Designing a minibinder against an actinomycete dehydrogenase domain

The starting design was a helical, 63-residue minibinder set against a Glu/Leu/Phe/Val dehydrogenase dimerization domain-containing protein from Actinomycetes.

Target: MGMTQAFEHEDVVVRRGRRSGLPVIIAVHSRALGPAVGGCRLRRYDTWQHGVTDALRLSRAMTYKAAAAGLKFGGGKSVIALDQGTELTPQLREAALEDLGELIASFQGSYRTGPDIGTGPEDMVVLHRFSPHAYCAPEEHGGTGNSGGPTATGVLASIFLEGPPTESVDPFALWG

Starting binder: MSFIEFFKELVKSDASEEELYDRLYEKLKYLFPDMPDFTKEDLELVVEEFTKDVLQLRKELAQ

Co-folded model of the target and the binder:
Amino acid sequence: MGMTQAFEHEDVVVRRGRRSGLPVIIAVHSRALGPAVGGCRLRRYDTWQHGVTDALRLSRAMTYKAAAAGLKFGGGKSVIALDQGTELTPQLREAALEDLGELIASFQGSYRTGPDIGTGPEDMVVLHRFSPHAYCAPEEHGGTGNSGGPTATGVLASIFLEGPPTESVDPFALWG
Amino acid sequence: MSFIEFFKELVKSDASEEELYDRLYEKLKYLFPDMPDFTKEDLELVVEEFTKDVLQLRKELAQ
């Protein structure tokens, strides 16, 4: 970010996960056009503050990506920040995702997430235990499904694929 | 052409990553003319993120 302006995000939460002990971060840049949307990034950082920086940068970028696509969504982002030394066991991953799911639920639908770097549709199943506000969970768990399985394309591409079907069988025809 | 239609054409194309970046940059640089806080760095980040989206969607569709 090259901007030196005042803090512009509508909401930023950094919470130490009570189950995982890991920093769980949600940044909401804007809800002006609709609910904030942005993927859940699970990533290693040199410091957890770099995870906050990522959430701020990427939530802002999501505002502009949604606007470019003509979608009625604002920009948000969630980050689960690992340090370089923590082993990410399946148990720790699930605990961190439960911590995030609880936080997402507290936004009461004003922030919605989906897969991003480090997460996929099966991780969205864990989030769905707490609220319906995660895109790309498998259909057998009450989600909308993912046309390509676990996708690293981020929440915006998932929204393109999950939008209401039209008359086409082209997988990209959901928007248009 | 809408941005969504442009984006879908890029996914279907065989354009290189450098060409994707350049085409996305040119398409997007005029999209936000009335946003005084929208910086060149913001544009570059958005273009970079869309470039990654195109490349990843190509991989998903090839399978």

The binder's third helix lay along the target helix spanning Arg57 to Ala69, with Asp42 and Asp53 forming salt bridges to target Arg60 and Lys65. A binder loop covered target Tyr64, and the first helix reached target Ala68, Ala69 and Phe160. Every structure and outcome here comes from prediction, not from the lab. Each candidate was built on the incumbent, the best design so far.

1. When F38Q/F50I was introduced into the starting design, predicted binding weakened sharply. No reliable pose emerged. Loop residue Phe38 had rested on target Tyr64, and Phe50, in the third helix, on target Lys65 and Ala68, so losing both rings probably removed important packing.

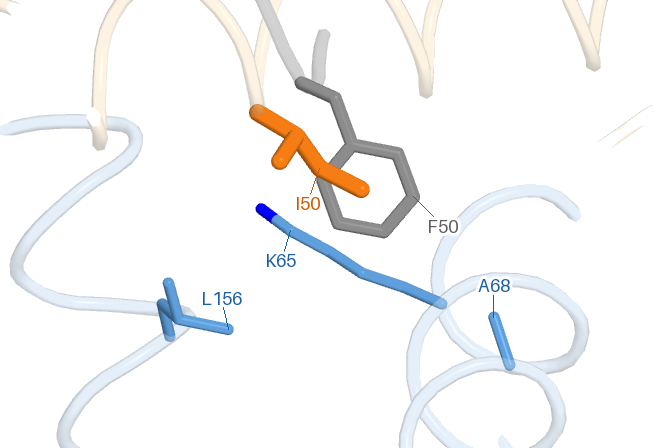
F50I near target Lys65, Ala68 and Leu156, with the old side chain gray, the new one orange and target residues blue. Throughout, dashed lines are the polar contacts of just the one model drawn; some don't hold up in repeat predictions, and the text doesn't count them.

2. Between the incumbent and F3L/I4A, the better predicted binder was the incumbent. Both first-helix side chains shrank: Leu3 only grazed target Ala68, while Ala4 lost target Ala69 and hardly reached Phe160. Thinner hydrophobic packing was the likely cost.

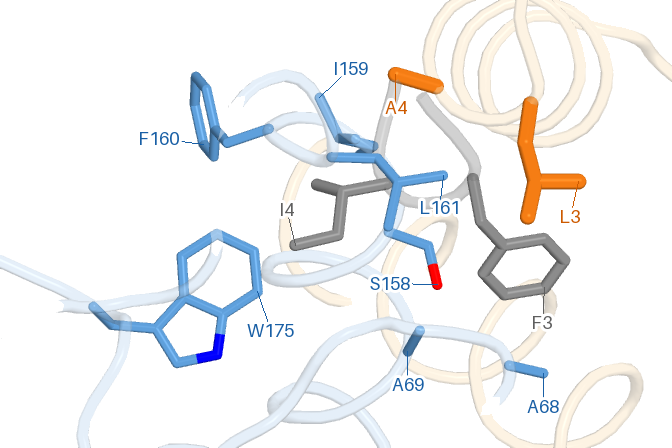
F3L and I4A near target Ala68, Ala69 and Phe160.

3. Engineered into the incumbent, I4L/F7L/F38W roughly preserved predicted binding, so the incumbent stayed. In a shifted pose, Leu7 let go of target Phe160, but Leu4 held it and added target Leu174. Trp38 still covered target Tyr64, suggesting that another aromatic could serve there.

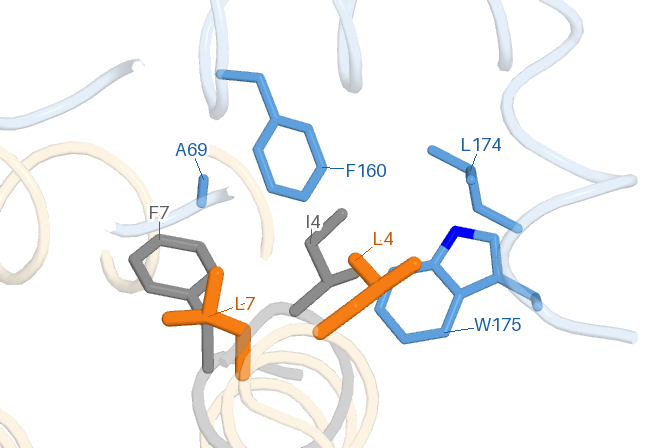
I4L and F7L near target Ala69, Phe160 and Leu174.

4. I'd call F3Y/F32L/D37Y a heavy loser for predicted binding. Tyr3 moved from target Ala68 to Ala69 and Phe160. In the loop, Leu32 lost the phenylalanine's hold on target Tyr64, Ala67 and Ala68, and Tyr37 lost the backbone hydrogen bond to target Arg60. The loop losses looked the likelier cause.

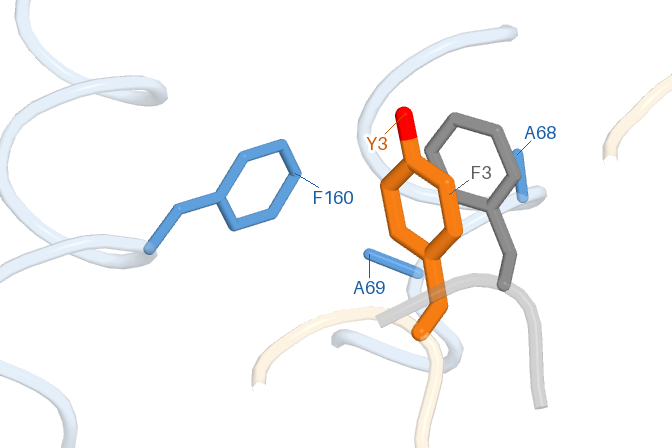
F3Y beside target Ala68, Ala69 and Phe160.

5. With I4W/E41Q/L57A, predicted binding deteriorated. Trp4 kept target Phe160 but lost Ala69, and position 41 had no lasting contact either way. Ala57, late in the third helix, gave up leucine's packing on target Thr153, Ala157 and Phe172, presumably being too short.

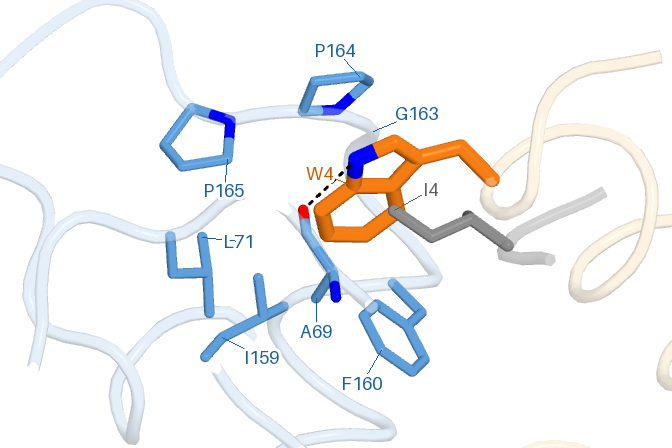
I4W near target Ala69, Ile159 and Phe160.

6. When D37Y/F38L/D53G went in, predicted binding fell steeply, with no dependable pose. The mutations removed a ring from target Tyr64 and a salt bridge to target Lys65, and put flexible glycine in a helix. Those costs may have swamped any relief from removing Asp37's charge near target Glu8.

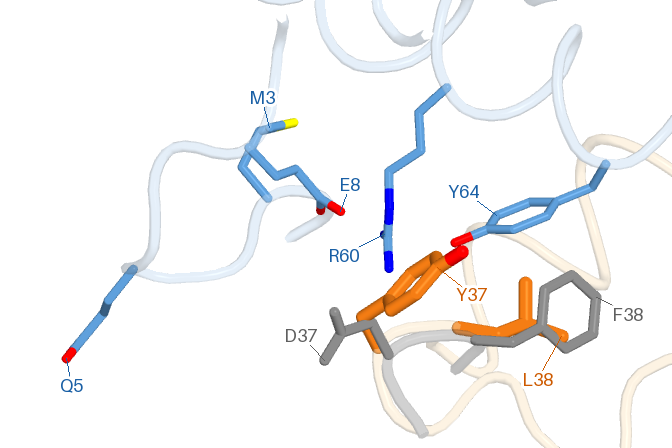
D37Y and F38L near target Glu8, Arg60 and Tyr64.

7. Of the incumbent and T39V/F50G, the incumbent was predicted to bind far better. The candidate could not be placed confidently. Loop residue Thr39 had made no stable contact, so suspicion fell on Gly50, which had no side chain to cover target Lys65 and Ala68.

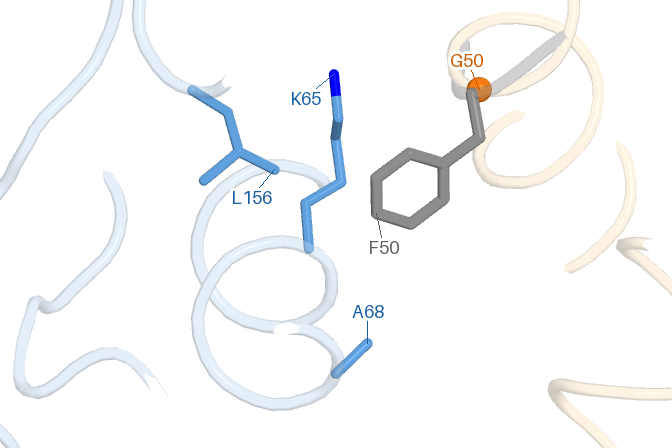
F50G laid onto the earlier design's pose, near target Lys65, Ala68 and Leu156.

8. Built into the incumbent, F3A/E60I greatly loosened predicted binding and left the pose uncertain. Glu60, near the binder's end, had only brushed the target around Pro150. Stripping Phe3's ring from target Ala68 seemed the larger loss, though it was not tested alone.

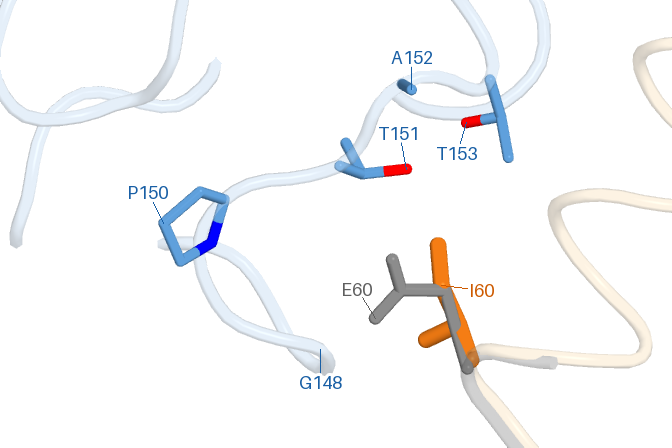
E60I laid onto the earlier design's pose, near target Gly148, Pro150 and Thr151.

9. I'd call L31Q/D37N/F50Y a winner for predicted binding, and it became the incumbent. Loop residue Gln31 kept its packing on target Ala68 and added a hydrogen bond to that residue's backbone. Tyr50 did likewise with target Lys65, while trading Ala68 for Leu156. Asn37 kept the backbone bond to target Arg60 without a negative charge near Glu8. Any of these could have helped.

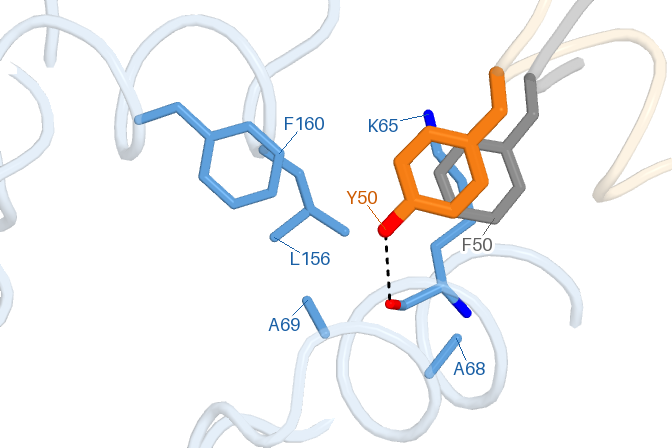
F50Y among target Lys65, Ala68, Ala69 and Leu156.

10. With F3I/K12L/E49D, predicted binding dropped markedly. Asp49, in the third helix, gained a salt bridge to target Lys65, and position 12 remained out of contact. However, Ile3 lost target Ala68 and binder Phe7 slipped off target Phe160, so weaker first-helix packing may have outweighed the new charge pair.

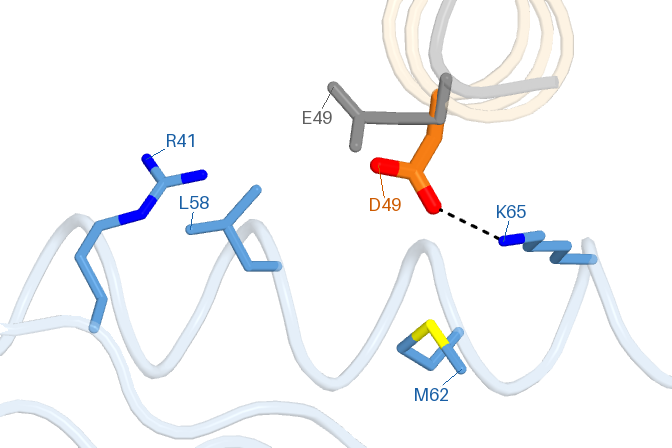
E49D near target Arg41, Leu58 and Lys65.

11. When D42W/E49V was introduced, predicted binding weakened severely, and no trustworthy pose remained. Asp42 had packed on target Arg60 and Tyr64 and paired with the arginine's charge, which bulky, neutral tryptophan could not do. Val49 also shortened a side chain lying on target Lys65.

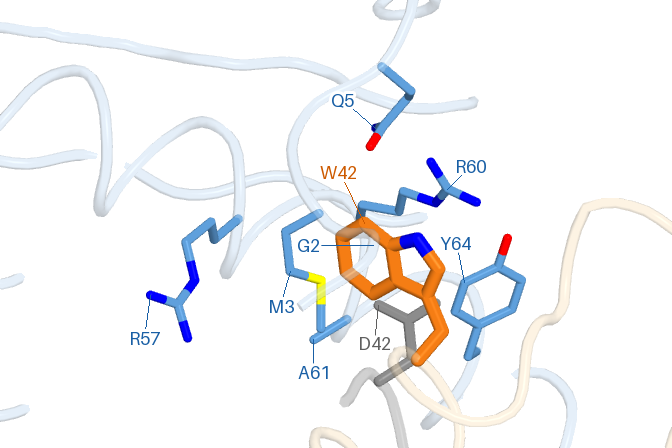
D42W near target Arg57, Arg60 and Tyr64.

12. Between the incumbent and F7L/V46N/Y50E, predicted binding strongly favored the incumbent. The candidate found no convincing pose. F7L had been tolerated in candidate 3, which pointed to the third helix, where polar side chains replaced Val46 over target Ala61 and Lys65, and Tyr50 over target Lys65 and Leu156.

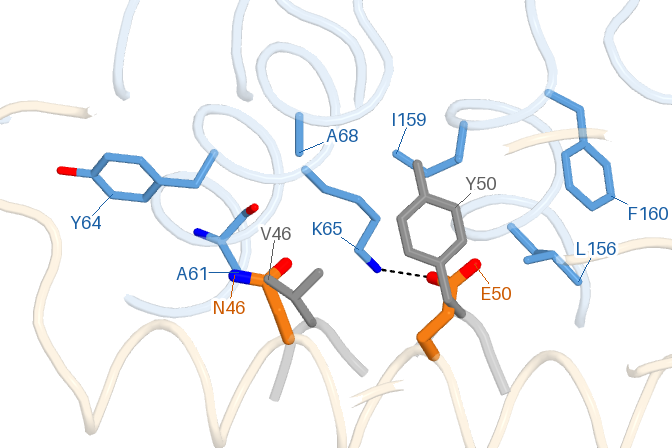
V46N and Y50E near target Ala61, Lys65 and Leu156.

13. Added to the incumbent, M35T/E49I/Y50W left predicted binding about level and was not kept. Thr35 still touched target Tyr64, and Ile49 held target Lys65 without a like charge near Asp116. Trp50 lost the backbone hydrogen bond but packed on target Lys65, Ala69 and Ile159, so gains and losses may have cancelled.

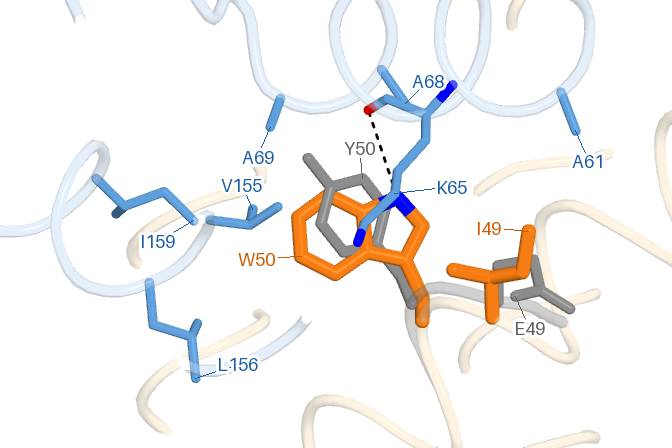
E49I and Y50W near target Lys65, Ala69 and Ile159.

14. I'd call E49P/E60K a big loser for predicted binding. Pro49 still touched target Lys65 and Lys60 reached target Ser147, but binder Leu45 came off target Ala61. Proline lacks the backbone NH a helix needs, so distortion of the third helix was a plausible cause.

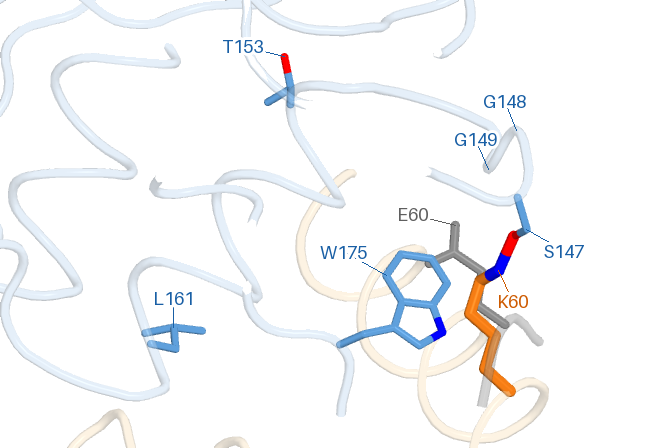
E60K near target Ser147, Gly148 and Gly149.

15. With Q31H/D42N/E49H, predicted binding declined. His49 stayed on target Lys65, but His31 lost the hydrogen bond to target Ala68, and neutral Asn42 lost the salt bridge to target Arg60. The pose shifted, pulling binder Leu45 and Val46 off target Ala61, perhaps because those polar anchors were gone.

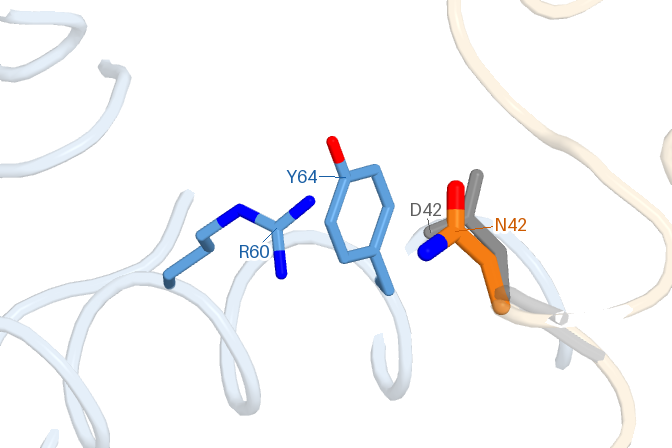
D42N near target Arg60 and Tyr64, with the old binder laid onto the new pose.

16. When M35H/L45I was introduced, predicted binding improved, giving a new incumbent. Loop residue His35 left target Tyr64 for Phe172, while Ile45 kept target Leu58 and Ala61 but released Arg57. The binder resettled, with Glu41 and Glu49 forming salt bridges to target Arg57 and Lys65. That charge pairing may explain the gain, though neither mutation was isolated.

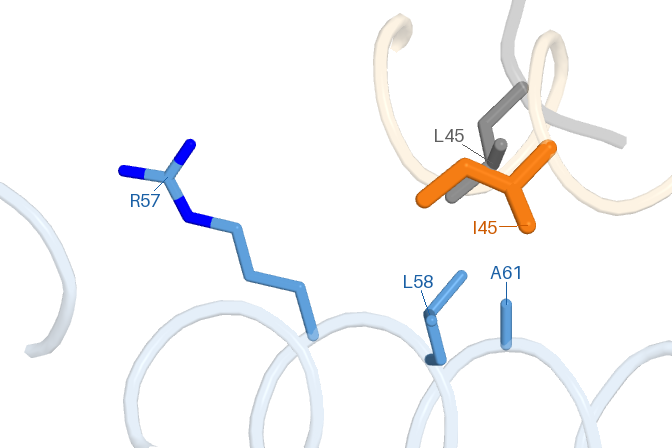
L45I beside target Arg57, Leu58 and Ala61.

17. Of the incumbent and Q31E/L57Y/E60S, the much better predicted binder was the incumbent. Glu31 lost target Ala68, plausibly because a charge suited that nonpolar spot poorly. The larger Tyr57 moved from target Ala157 to Leu161, and binder Tyr50 lost target Leu156. Position 60 remained marginal.

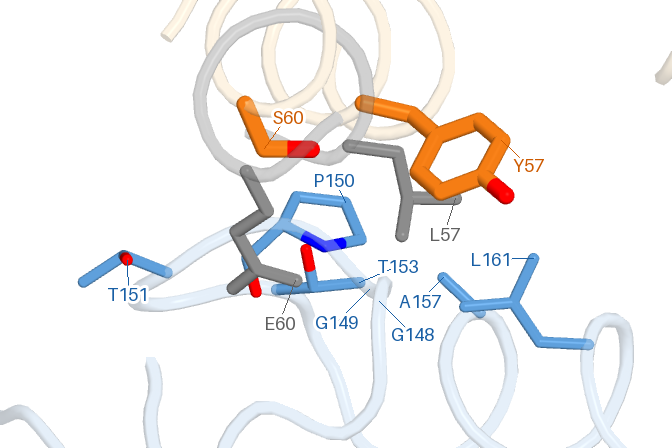
L57Y and E60S near target Gly149, Ala157 and Leu161.

18. Engineered into the incumbent, N37E/V54A/Q56M tightened predicted binding and was carried forward. Glu37 kept the backbone bond to target Arg60, and position 54 stayed clear of the target. Gln56 had only skimmed target Thr153, whereas flexible, nonpolar Met56 packed on Thr151. That was the clearest new contact, though its contribution was not isolated.

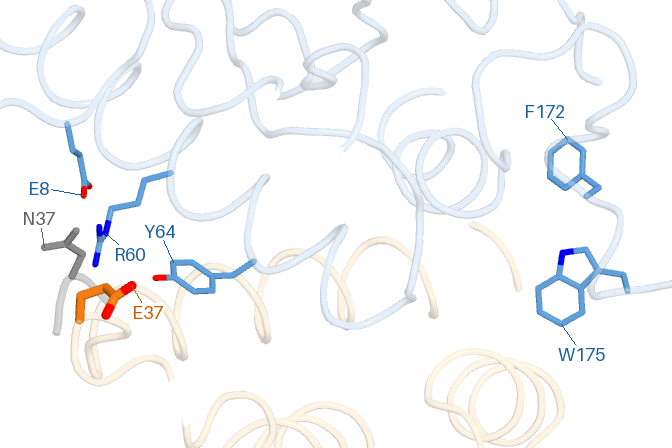
N37E near target Glu8, Arg60 and Tyr64.

19. I'd call P33A/K40Q neutral for predicted binding, and the incumbent stood. Neither position held the target before or after. Elsewhere, binder Ile4 gained target Pro164, while Gln31 and Phe32 lost target Ala68 and Ala67, respectively, with little net effect.

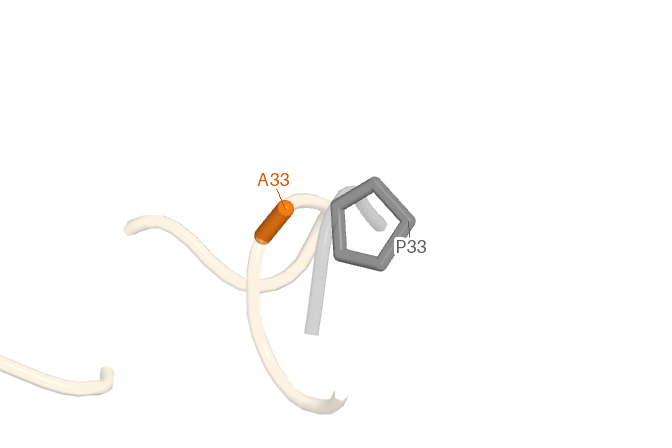
P33A, with no target residue close enough to be drawn.

The best design was candidate 18, carrying L31Q/M35H/D37E/L45I/F50Y/V54A/Q56M relative to the start. It was predicted to bind far better than the starting design, with a confidently modelled interface.

Final binder: MSFIEFFKELVKSDASEEELYDRLYEKLKYQFPDHPEFTKEDLEIVVEEYTKDALMLRKELAQ

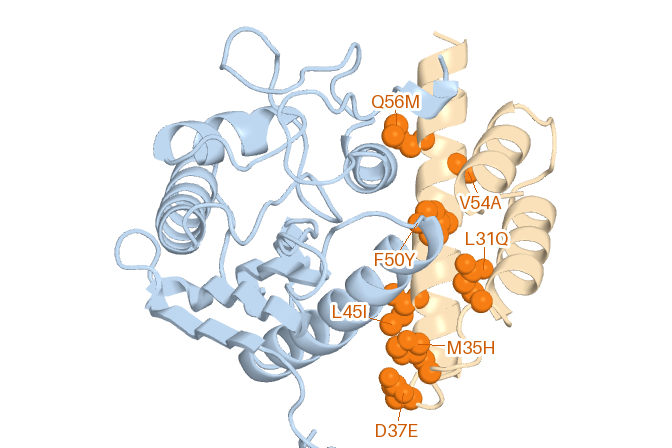
The final complex, with the target pale blue, the binder pale orange and side chains that differ from the start as orange spheres.

So what did this target want? Mutations always came in groups, so single-position lessons remain inferences. The predictions favored aromatic cover over target Tyr64 to Ala69, supplied by binder Phe3, Phe32, Phe38 and Tyr50, whose hydroxyl could also reach the backbone of target Lys65. Tryptophan was tolerated at binder positions 38 and 50. Aliphatic side chains suited positions 4, 45, 46, 56 and 57, and neutral glutamine suited position 31.

Around that packing, the predictions favored acids facing the target's basic residues: binder Glu41 to Arg57, Asp42 to Arg60, and Glu49 and Asp53 to Lys65, although isoleucine was tolerated at 49. Binder position 37 held target Arg60 through its backbone as aspartate, asparagine or glutamate. The predictions disfavored shrinking the key aromatics, replacing Asp42, putting tyrosine at 37 or a charge at 31, and placing glycine or proline in the third helix.